User: The target is a DUF2513 domain-containing protein from Methylobacteriaceae, or possibly one domain of it.

Target sequence: MKRDFDYVRKILLDIEGGQTEFETIDPDDEDEIDNPDREDKVKLAYHLNIMRQAGLIDVMTETFGGYELRGLTWEGHDFLDTIRDPEVWRKTKEGAGKVGGLTFGLIKDLGTAYLKHVAKERLGLDL

Starting binder sequence: SSFDESEVLILLALARIYARAGKRDPEAARKARRIVEGALEEYEGEPIPESVRDALREILERLS

This is the structural model for those sequences.
């Protein structure tokens, strides 16, 4: 499964907005093969797992049926703030695509550079 | 205008990033202060949402 960073951004916004419980399905769970929601819940599990590995979310409990979160980590808040603005997000994706693809690190670096560019242009600040 | 609103929201986001870092890094706290003070001055009298002004002022108060 490929990382879907539009989906990551959506999940981050949902967590900031108060969502703490996420129902998921393990891709290896043979008991869920016939679940009509399987594809969506497997995709959600994959993305929550990589966001946890990236240090963006604070997982309180992981069960076989889902995740319960405390919320975003400091890194999660910073990552979301970096790409919160739709134009920043669009330009970050465009720039990252030109250098071979999207990663959490590249998105953070390019998004931050754009935020600093706005501070320079509008406030005259060299950050 | 919608353009001005987007830019002040971008600056608010950057100020929040530096303010969080500023709890352990005085240089980051100074950067957050410069951003917030600059934004409050630059957008003085502009038709941006008051919730955005309040968020900027709140950051400034916590940095004091």
């Amino acid at each position: 499964m490929k990382r879907d960073f539009d989906y990551v951004r959506k999940i981050l916004l949902d967590i900031e907005g108060g969502q703490t419980e996420f129902e998921t399905i393990d891709p290896d769970d043979e008991d869920e093969i016939d679940n009509p929601d399987r594809e969506d819940k497997v995709k959600l599990a994959y993305h929550l797992n990589i966001m946890r590995q990236a240090g963006l979310i604070d997982v309180m409990t992981e069960t076989f049926g889902g995740y319960e979160l405390r919320g975003l980590t400091w890194e999660g808040h910073d990552f979301l703030d970096t790409i919160r603005d739709p134009e920043v997000w669009r330009k970050t994706k465009e720039g990252a695509g030109k250098v071979g693809g999207l990663t959490f690190g590249l998105i953070k670096d390019l998004g931050t550079a754009y935020l600093k560019h706005v501070a320079k242009e509008r406030l005259g600040l060299d950050l | 205008s919608s353009f001005d609103e987007s830019e002040v929201l971008i600056l608010l986001a950057l100020a929040r990033i530096y303010a969080r870092a500023g709890k352990r890094d005085p240089e980051a706290a100074r950067k957050a202060r410069r951003i917030v003070e600059g934004a409050l001055e630059e957008y003085e009298g502009e038709p941006i949402p008051e919730s955005v002004r309040d968020a900027l002022r709140e950051i400034l108060e916590r940095l004091s």

Where does this minibinder sit?

Model: It lies against a mostly helical site, with the target's Trp74, His77, Asp78, Asp81 and Asp85 along one stretch, and Leu115, Val118, Arg122, Leu123, Leu125 and Leu127 along another. The binder's first helix spans both, while its second meets the latter stretch. Residues numbered 74 or higher are the target's, and all lower ones mentioned are the binder's. All structures and effects on binding here are computed predictions, not laboratory measurements.

User: How does phenylalanine in place of Lys23 fare, with valine in place of Ile35?

Model: The pair scores above the starting design and becomes the parent, the best design so far. On the first helix, Phe23 rests against the target's Trp74 as lysine did, perhaps a better partner for that ring. On the second, Val35 only grazes Leu123, Leu125 and Leu127, whereas isoleucine packed against Leu127. Ile17 also gains Thr82 and Tyr18 gains Leu127, so the credit is hard to assign.

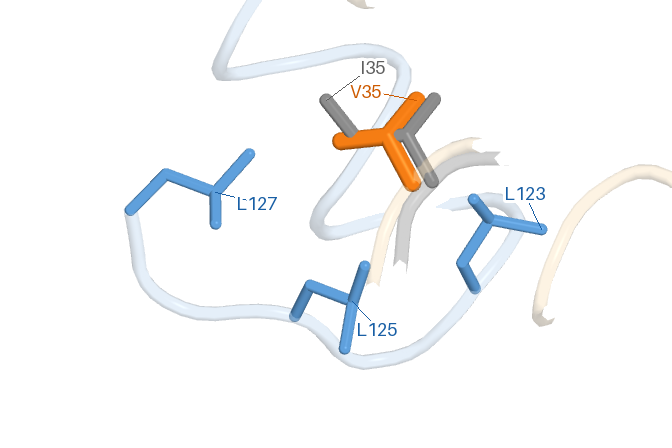
Valine in place of Ile35 near Leu123, Leu125 and Leu127, with the old side chain gray, the new orange and target residues blue. Only one of the repeated predictions is pictured each time, with dashes for its possible hydrogen bonds; the text goes by what most predictions agree on, which may be fewer bonds.

User: What about arginine in place of Glu7, glutamate in place of Arg20 and arginine in place of Lys31?

Model: This trial scores far below the parent, with no reliable pose. Glu7 formed a salt bridge with the target's Arg122, and Arg20 with Asp78 and Asp81, so both reversals probably bring like charges together. The substitution at Lys31, which met Leu127, preserves charge.

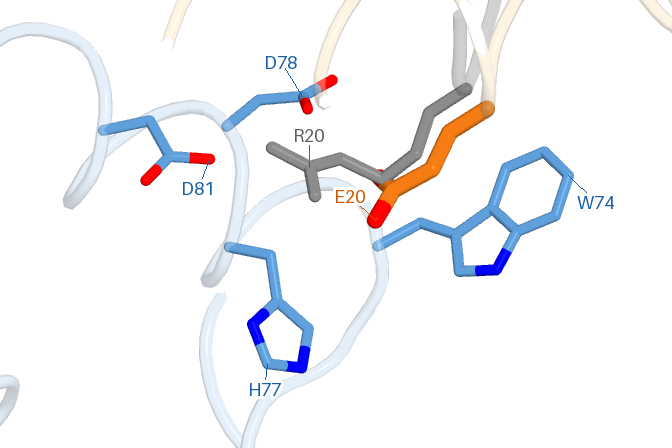
Glutamate in place of Arg20, overlaid on the earlier pose near Asp78 and Asp81.

User: And arginine in place of Leu14, with threonine in place of Arg20?

Model: The variant scores far below the parent and cannot be placed with confidence. Leu14 lay against the target's Leu115, an oily setting for a charge, and threonine lacks the length and charge for Arg20's salt bridges. Either could be responsible.

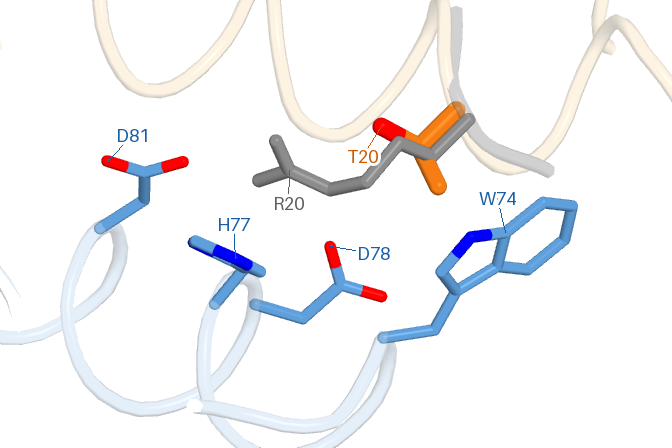
Threonine in place of Arg20, overlaid on the earlier pose near Asp78 and Asp81.

User: What follows from valine in place of Ile17 and proline in place of Phe23?

Model: Together they score far below the parent. Ile17 touched the target's Asp78, Asp81 and Thr82, but the shorter valine reaches only Asp78. Proline loses steady contact with Trp74 and may distort the first helix.

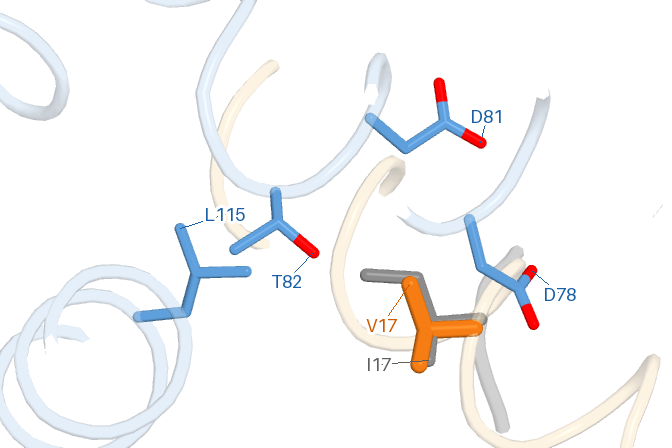
Valine in place of Ile17, near Asp78, Asp81 and Thr82.

User: How about glutamine in place of Glu7 and methionine in place of Tyr18?

Model: This combination scores above the parent and takes over. Gln7 still leans on the target's Arg122, without the salt bridge, and Met18 meets Leu127 as tyrosine did. The contacts don't explain the gain, but that salt bridge appears dispensable.

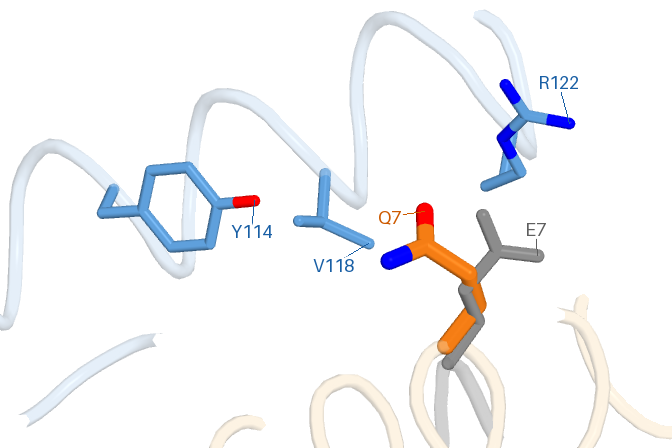
Glutamine in place of Glu7, near Val118 and Arg122.

User: Suppose the substitutions are glutamate in place of Gln7 and alanine in place of Ile10?

Model: That scores below the parent. Glu7 restores the Arg122 salt bridge and touches Val118, but Ala10 keeps only Val118, giving up the target's Asp85, Val88 and Leu115. Ser6, Leu9 and Ala13 gain contacts with Glu87, Asp85 and Leu115, respectively. Lost packing may matter, though neither substitution is isolated.

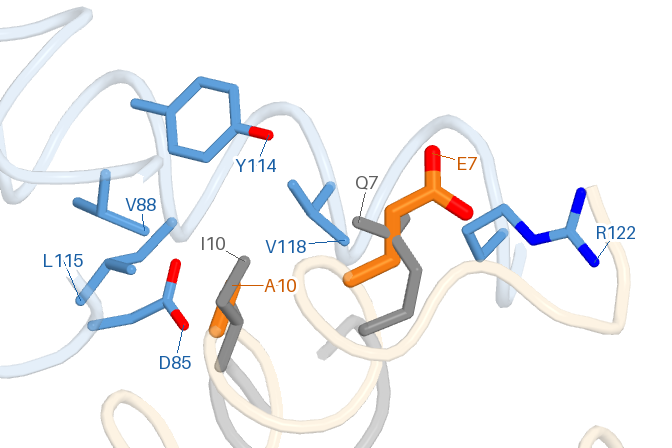
Alanine in place of Ile10 and glutamate in place of Gln7, near Val88, Val118 and Arg122.

User: What of tyrosine in place of Leu11 and lysine in place of Ala39?

Model: The result scores far below the parent, with its position uncertain. Leu11 nestled against the target's Val118, Ala119 and Leu123, where tyrosine may be too bulky. Lysine would add charge on the second helix, where Ala39 just brushed Leu123.

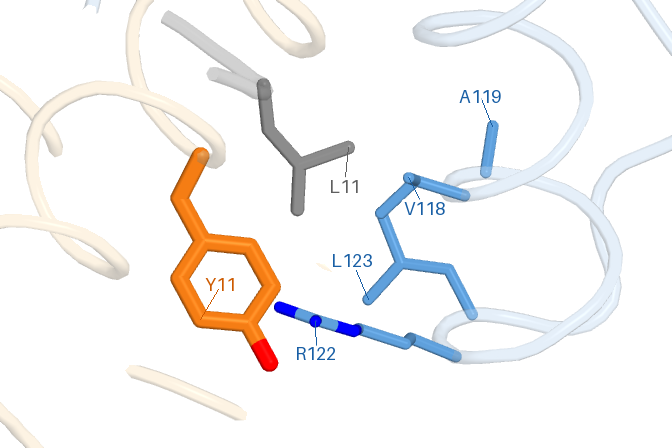
Tyrosine in place of Leu11, near Val118, Ala119 and Leu123.

User: Take arginine in place of Ser6, tyrosine in place of Arg20 and tryptophan in place of Ala39.

Model: Those score far below the parent, and no dependable pose emerges. Ser6 hydrogen-bonded to the target's Asp85, while Arg20 bonded to His77's backbone besides bridging the aspartates. Tyrosine cannot supply that charge, and the large newcomers at 6 and 39 may crowd the interface.

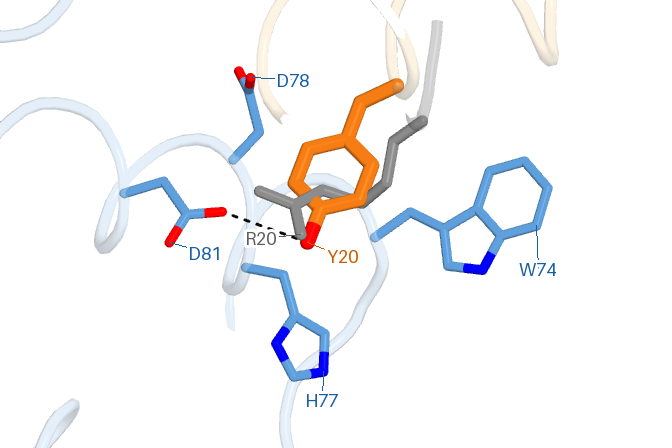
Tyrosine in place of Arg20, near His77, Asp78 and Asp81.

User: What happens with proline in place of Val35 and glutamine in place of Tyr43?

Model: The design scores far below the parent and has no trustworthy placement. Val35 only skimmed the target's leucines, and Tyr43 its Arg122, so lost contacts explain little. Proline may disrupt the second helix.

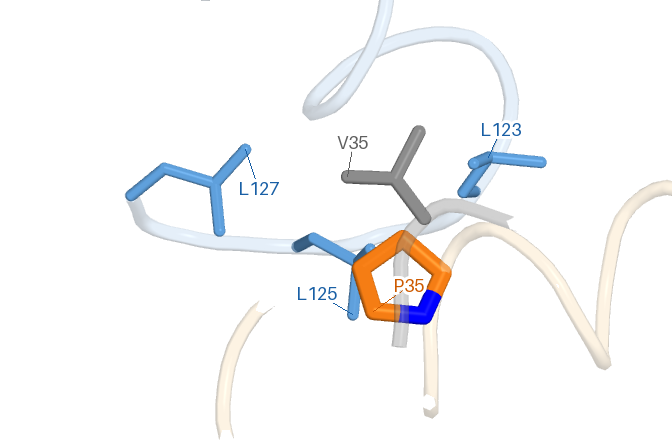
Proline in place of Val35, overlaid on the earlier pose near Leu123, Leu125 and Leu127.

User: And glutamate in place of Arg20, with arginine in place of Gly38?

Model: This scores far below the parent, leaving the pose unresolved. Glutamate would face the target's Asp78 and Asp81 with their own charge. Gly38 lay close to Leu123 on the second helix, where arginine may not fit.

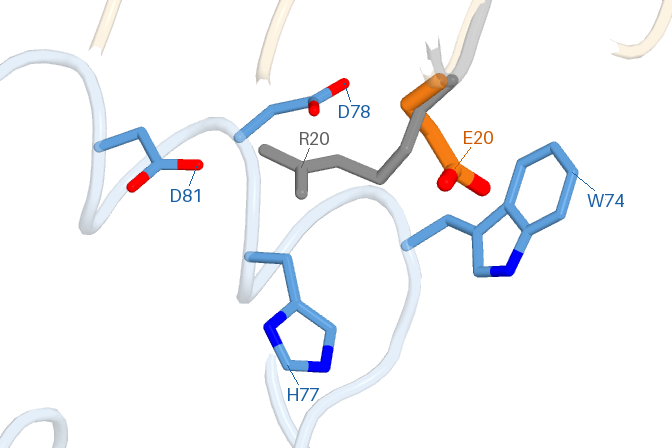
Glutamate in place of Arg20, overlaid on the earlier pose near His77, Asp78 and Asp81.

User: How do proline in place of Arg20 and tyrosine in place of Arg34 compare?

Model: They score far below the parent, without a convincing pose. Proline removes the charge facing the target's aspartates and may kink the first helix. Arg34 rested on Leu125, but tyrosine's effect there cannot be separated out.

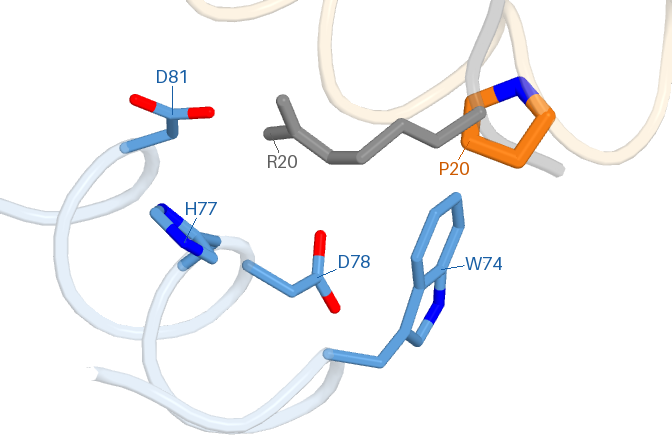
Proline in place of Arg20, near His77, Asp78 and Asp81.

User: What about asparagine in place of Leu9, alanine in place of Ile10 and tyrosine in place of Met18?

Model: The trio scores above the parent and is carried forward. Leu9 had no stable target contact, whereas Asn9 touches and hydrogen-bonds to Asp85. Ala10 again keeps only Val118, and Tyr18 retains Leu127. Elsewhere, Gln7 gains Val118, Ala13 gains Leu115 and Leu14 gains Lys116.

Ala10 has now appeared on both sides of the comparison, so its effect seems to depend on its companions. Perhaps it lets the helix settle closer while Asn9 secures Asp85.

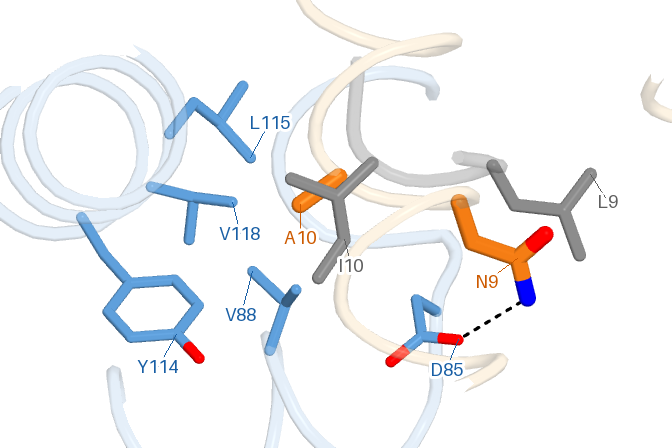
Alanine in place of Ile10 and asparagine in place of Leu9, near Asp85, Leu115 and Val118.

User: Consider asparagine in place of Ser6, asparagine in place of Leu11 and isoleucine in place of Arg24.

Model: That set scores far below the parent. Asn6 keeps the target's Glu87 but loses the Asp85 hydrogen bond. Polar Asn11 merely grazes Leu123, apparently ill suited to leucine's hydrophobic patch. Ile24 drops a faint touch on Trp74, and Leu14 loses Lys116.

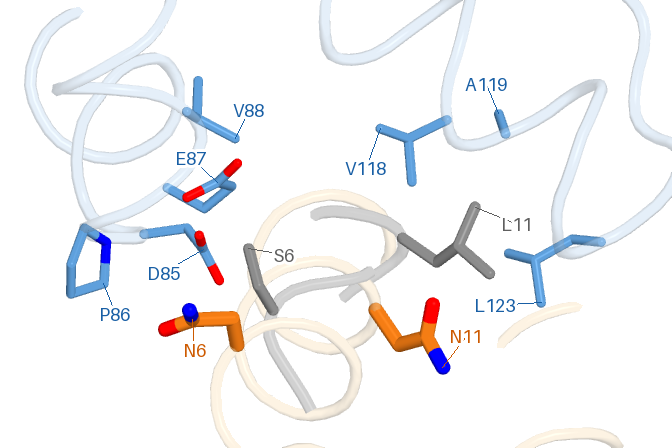
Asparagine in place of both Leu11 and Ser6, near Asp85, Val118 and Leu123.

User: How about valine in place of Tyr18, histidine in place of Arg20 and tryptophan in place of Gly38?

Model: The variant scores far below the parent, and its docking is uncertain. Valine may fall short of the target's Leu127, which Tyr18 touched. Mostly neutral histidine is a poor stand-in for arginine's salt bridges, and tryptophan may crowd Leu123.

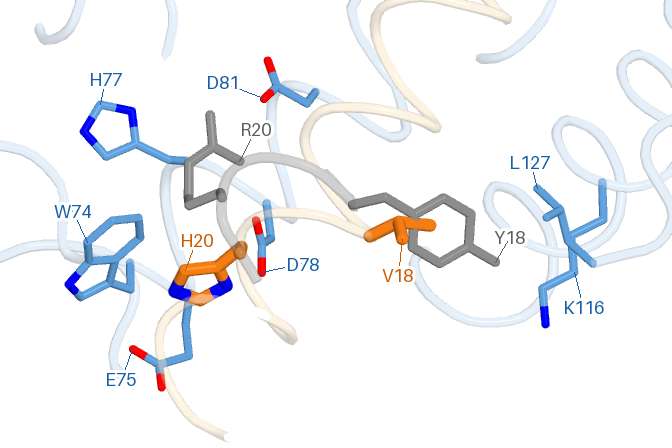
Histidine in place of Arg20 and valine in place of Tyr18, near Asp78, Asp81 and Leu127.

User: And tryptophan in place of Leu11, with leucine in place of Val35?

Model: These score far below the parent. Trp11 keeps the target's Val118 and Leu123 but trades Ala119 for Arg122, while Leu35 packs more fully against Leu125 and Leu127. The contacts alone don't explain so large a drop, though added bulk may spoil the fit.

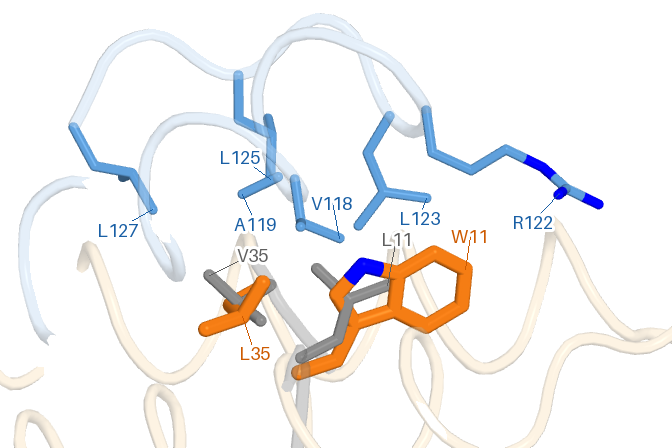
Tryptophan in place of Leu11 and leucine in place of Val35, near Val118, Leu123 and Leu127.

User: What comes of glutamate in place of Ser2, tyrosine in place of Ile17 and histidine in place of Arg20?

Model: The trial scores far below the parent. His20 hydrogen-bonds to the target's Asp78 but forms neither salt bridge. Tyr17 leaves Asp78, Asp81 and Thr82 for Thr112, suggesting it outgrows isoleucine's space. Glu2, in a loop, loses serine's slight touch on Arg122, and Gln7 loses its hydrogen bond to that arginine.

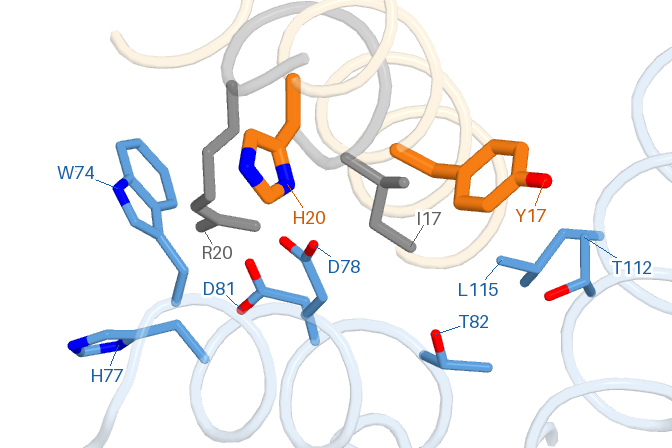
Histidine in place of Arg20 and tyrosine in place of Ile17, near Asp78, Asp81 and Thr112.

User: What about glutamine in place of Ser6, glutamine in place of Arg20 and asparagine in place of Glu42?

Model: Combined, they score far below the parent. Gln6 loses the hydrogen bond to the target's Asp85, and Gln20 retains only Trp74. On the second helix, Asn42 keeps Leu123 but loses glutamate's salt bridge to Arg122. Tyr43's hydrogen bond to Arg122 and Leu14's contact with Lys116 also go. The polar losses probably add up.

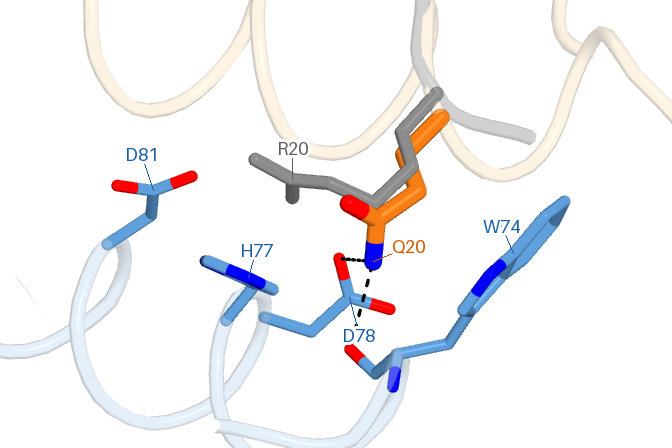
Glutamine in place of Arg20, near Trp74, Asp78 and Asp81.

User: How does tyrosine in place of Asn9 fare, with leucine in place of Gly38?

Model: The pair scores far below the parent. Tyr9 touches the target's Asp85 without asparagine's hydrogen bond. Leu38 packs against Leu123 and Leu125 where glycine hardly made contact, yet it may hold the second helix away.

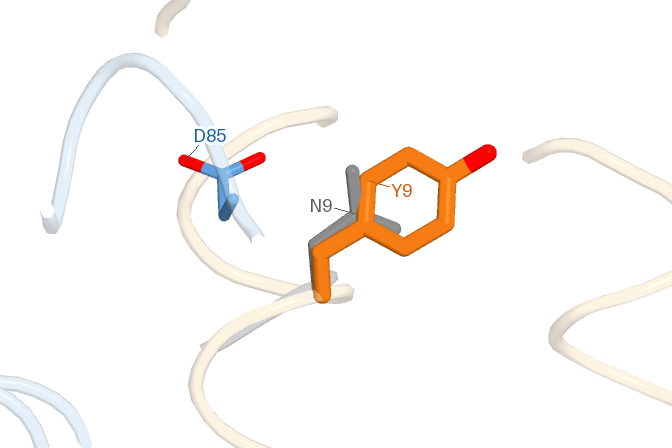
Tyrosine in place of Asn9, near Asp85.

User: And alanine in place of Ser6, valine in place of Leu11 and phenylalanine in place of Gly38?

Model: This design scores far below the parent. Ala6 has no hydroxyl for the target's Asp85, and the shorter Val11 reaches only Leu123. Phe38 meets Leu123 and Leu125, and Ala39 gains Leu123, but Tyr43 loses its hydrogen bond to Arg122. The new packing apparently cannot offset these losses.

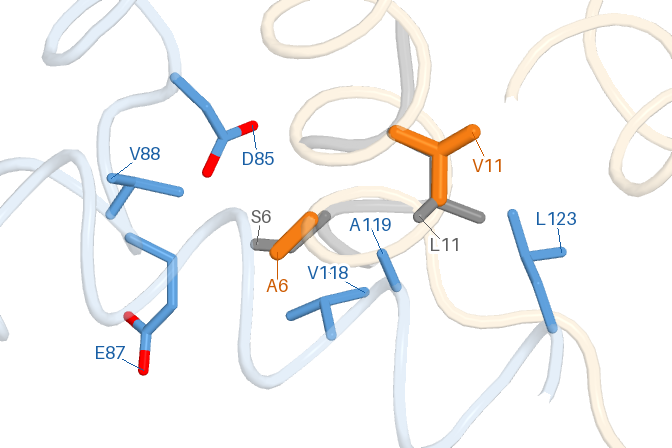
Valine in place of Leu11 and alanine in place of Ser6, near Asp85, Val118 and Leu123.

User: Which design comes out best overall?

Model: The one carrying Gln7, Asn9, Ala10, Phe23 and Val35, with Tyr18 restored. It scores far above the start, and its interface is predicted with confidence.

Final binder sequence: SSFDESQVNALLALARIYARAGFRDPEAARKARRVVEGALEEYEGEPIPESVRDALREILERLS

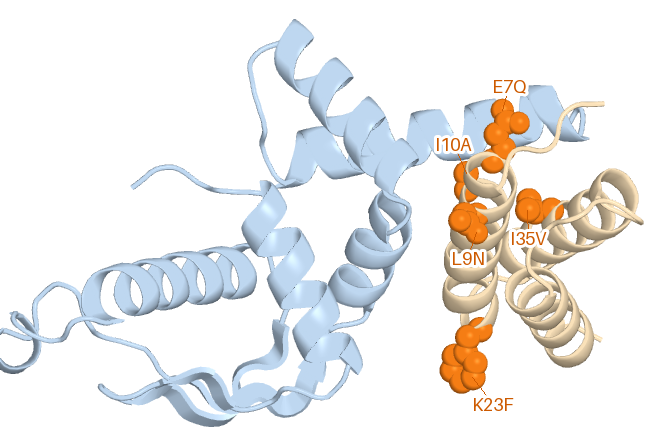
The final complex, with the target pale blue, the binder pale orange and side chains differing from the start as orange spheres.

User: What does this target want from a binder?

Model: The predictions favor a first helix with arginine at 20, pairing with the target's Asp78 and Asp81, and small hydrogen-bonding residues, Ser6 and Asn9, at Asp85. They favor medium-sized hydrophobic side chains: Leu11 against Val118, Ala119 and Leu123, Leu14 against Leu115, and Ile17 beside Thr82. Alanine suits position 10 in the company of Asn9 and Tyr18, which rests on Leu127. Gln7, Glu42 and Tyr43 give the target's Arg122 its polar partners, while Lys31 and Arg34 on the second helix cover Leu127 and Leu125.

Since substitutions always come in groups, each preference is an inference. The predictions argue against losing the positive charge at 20, resizing Leu11 or Ile17, replacing Ser6, adding bulk at Gly38 or Ala39, and putting proline in either helix.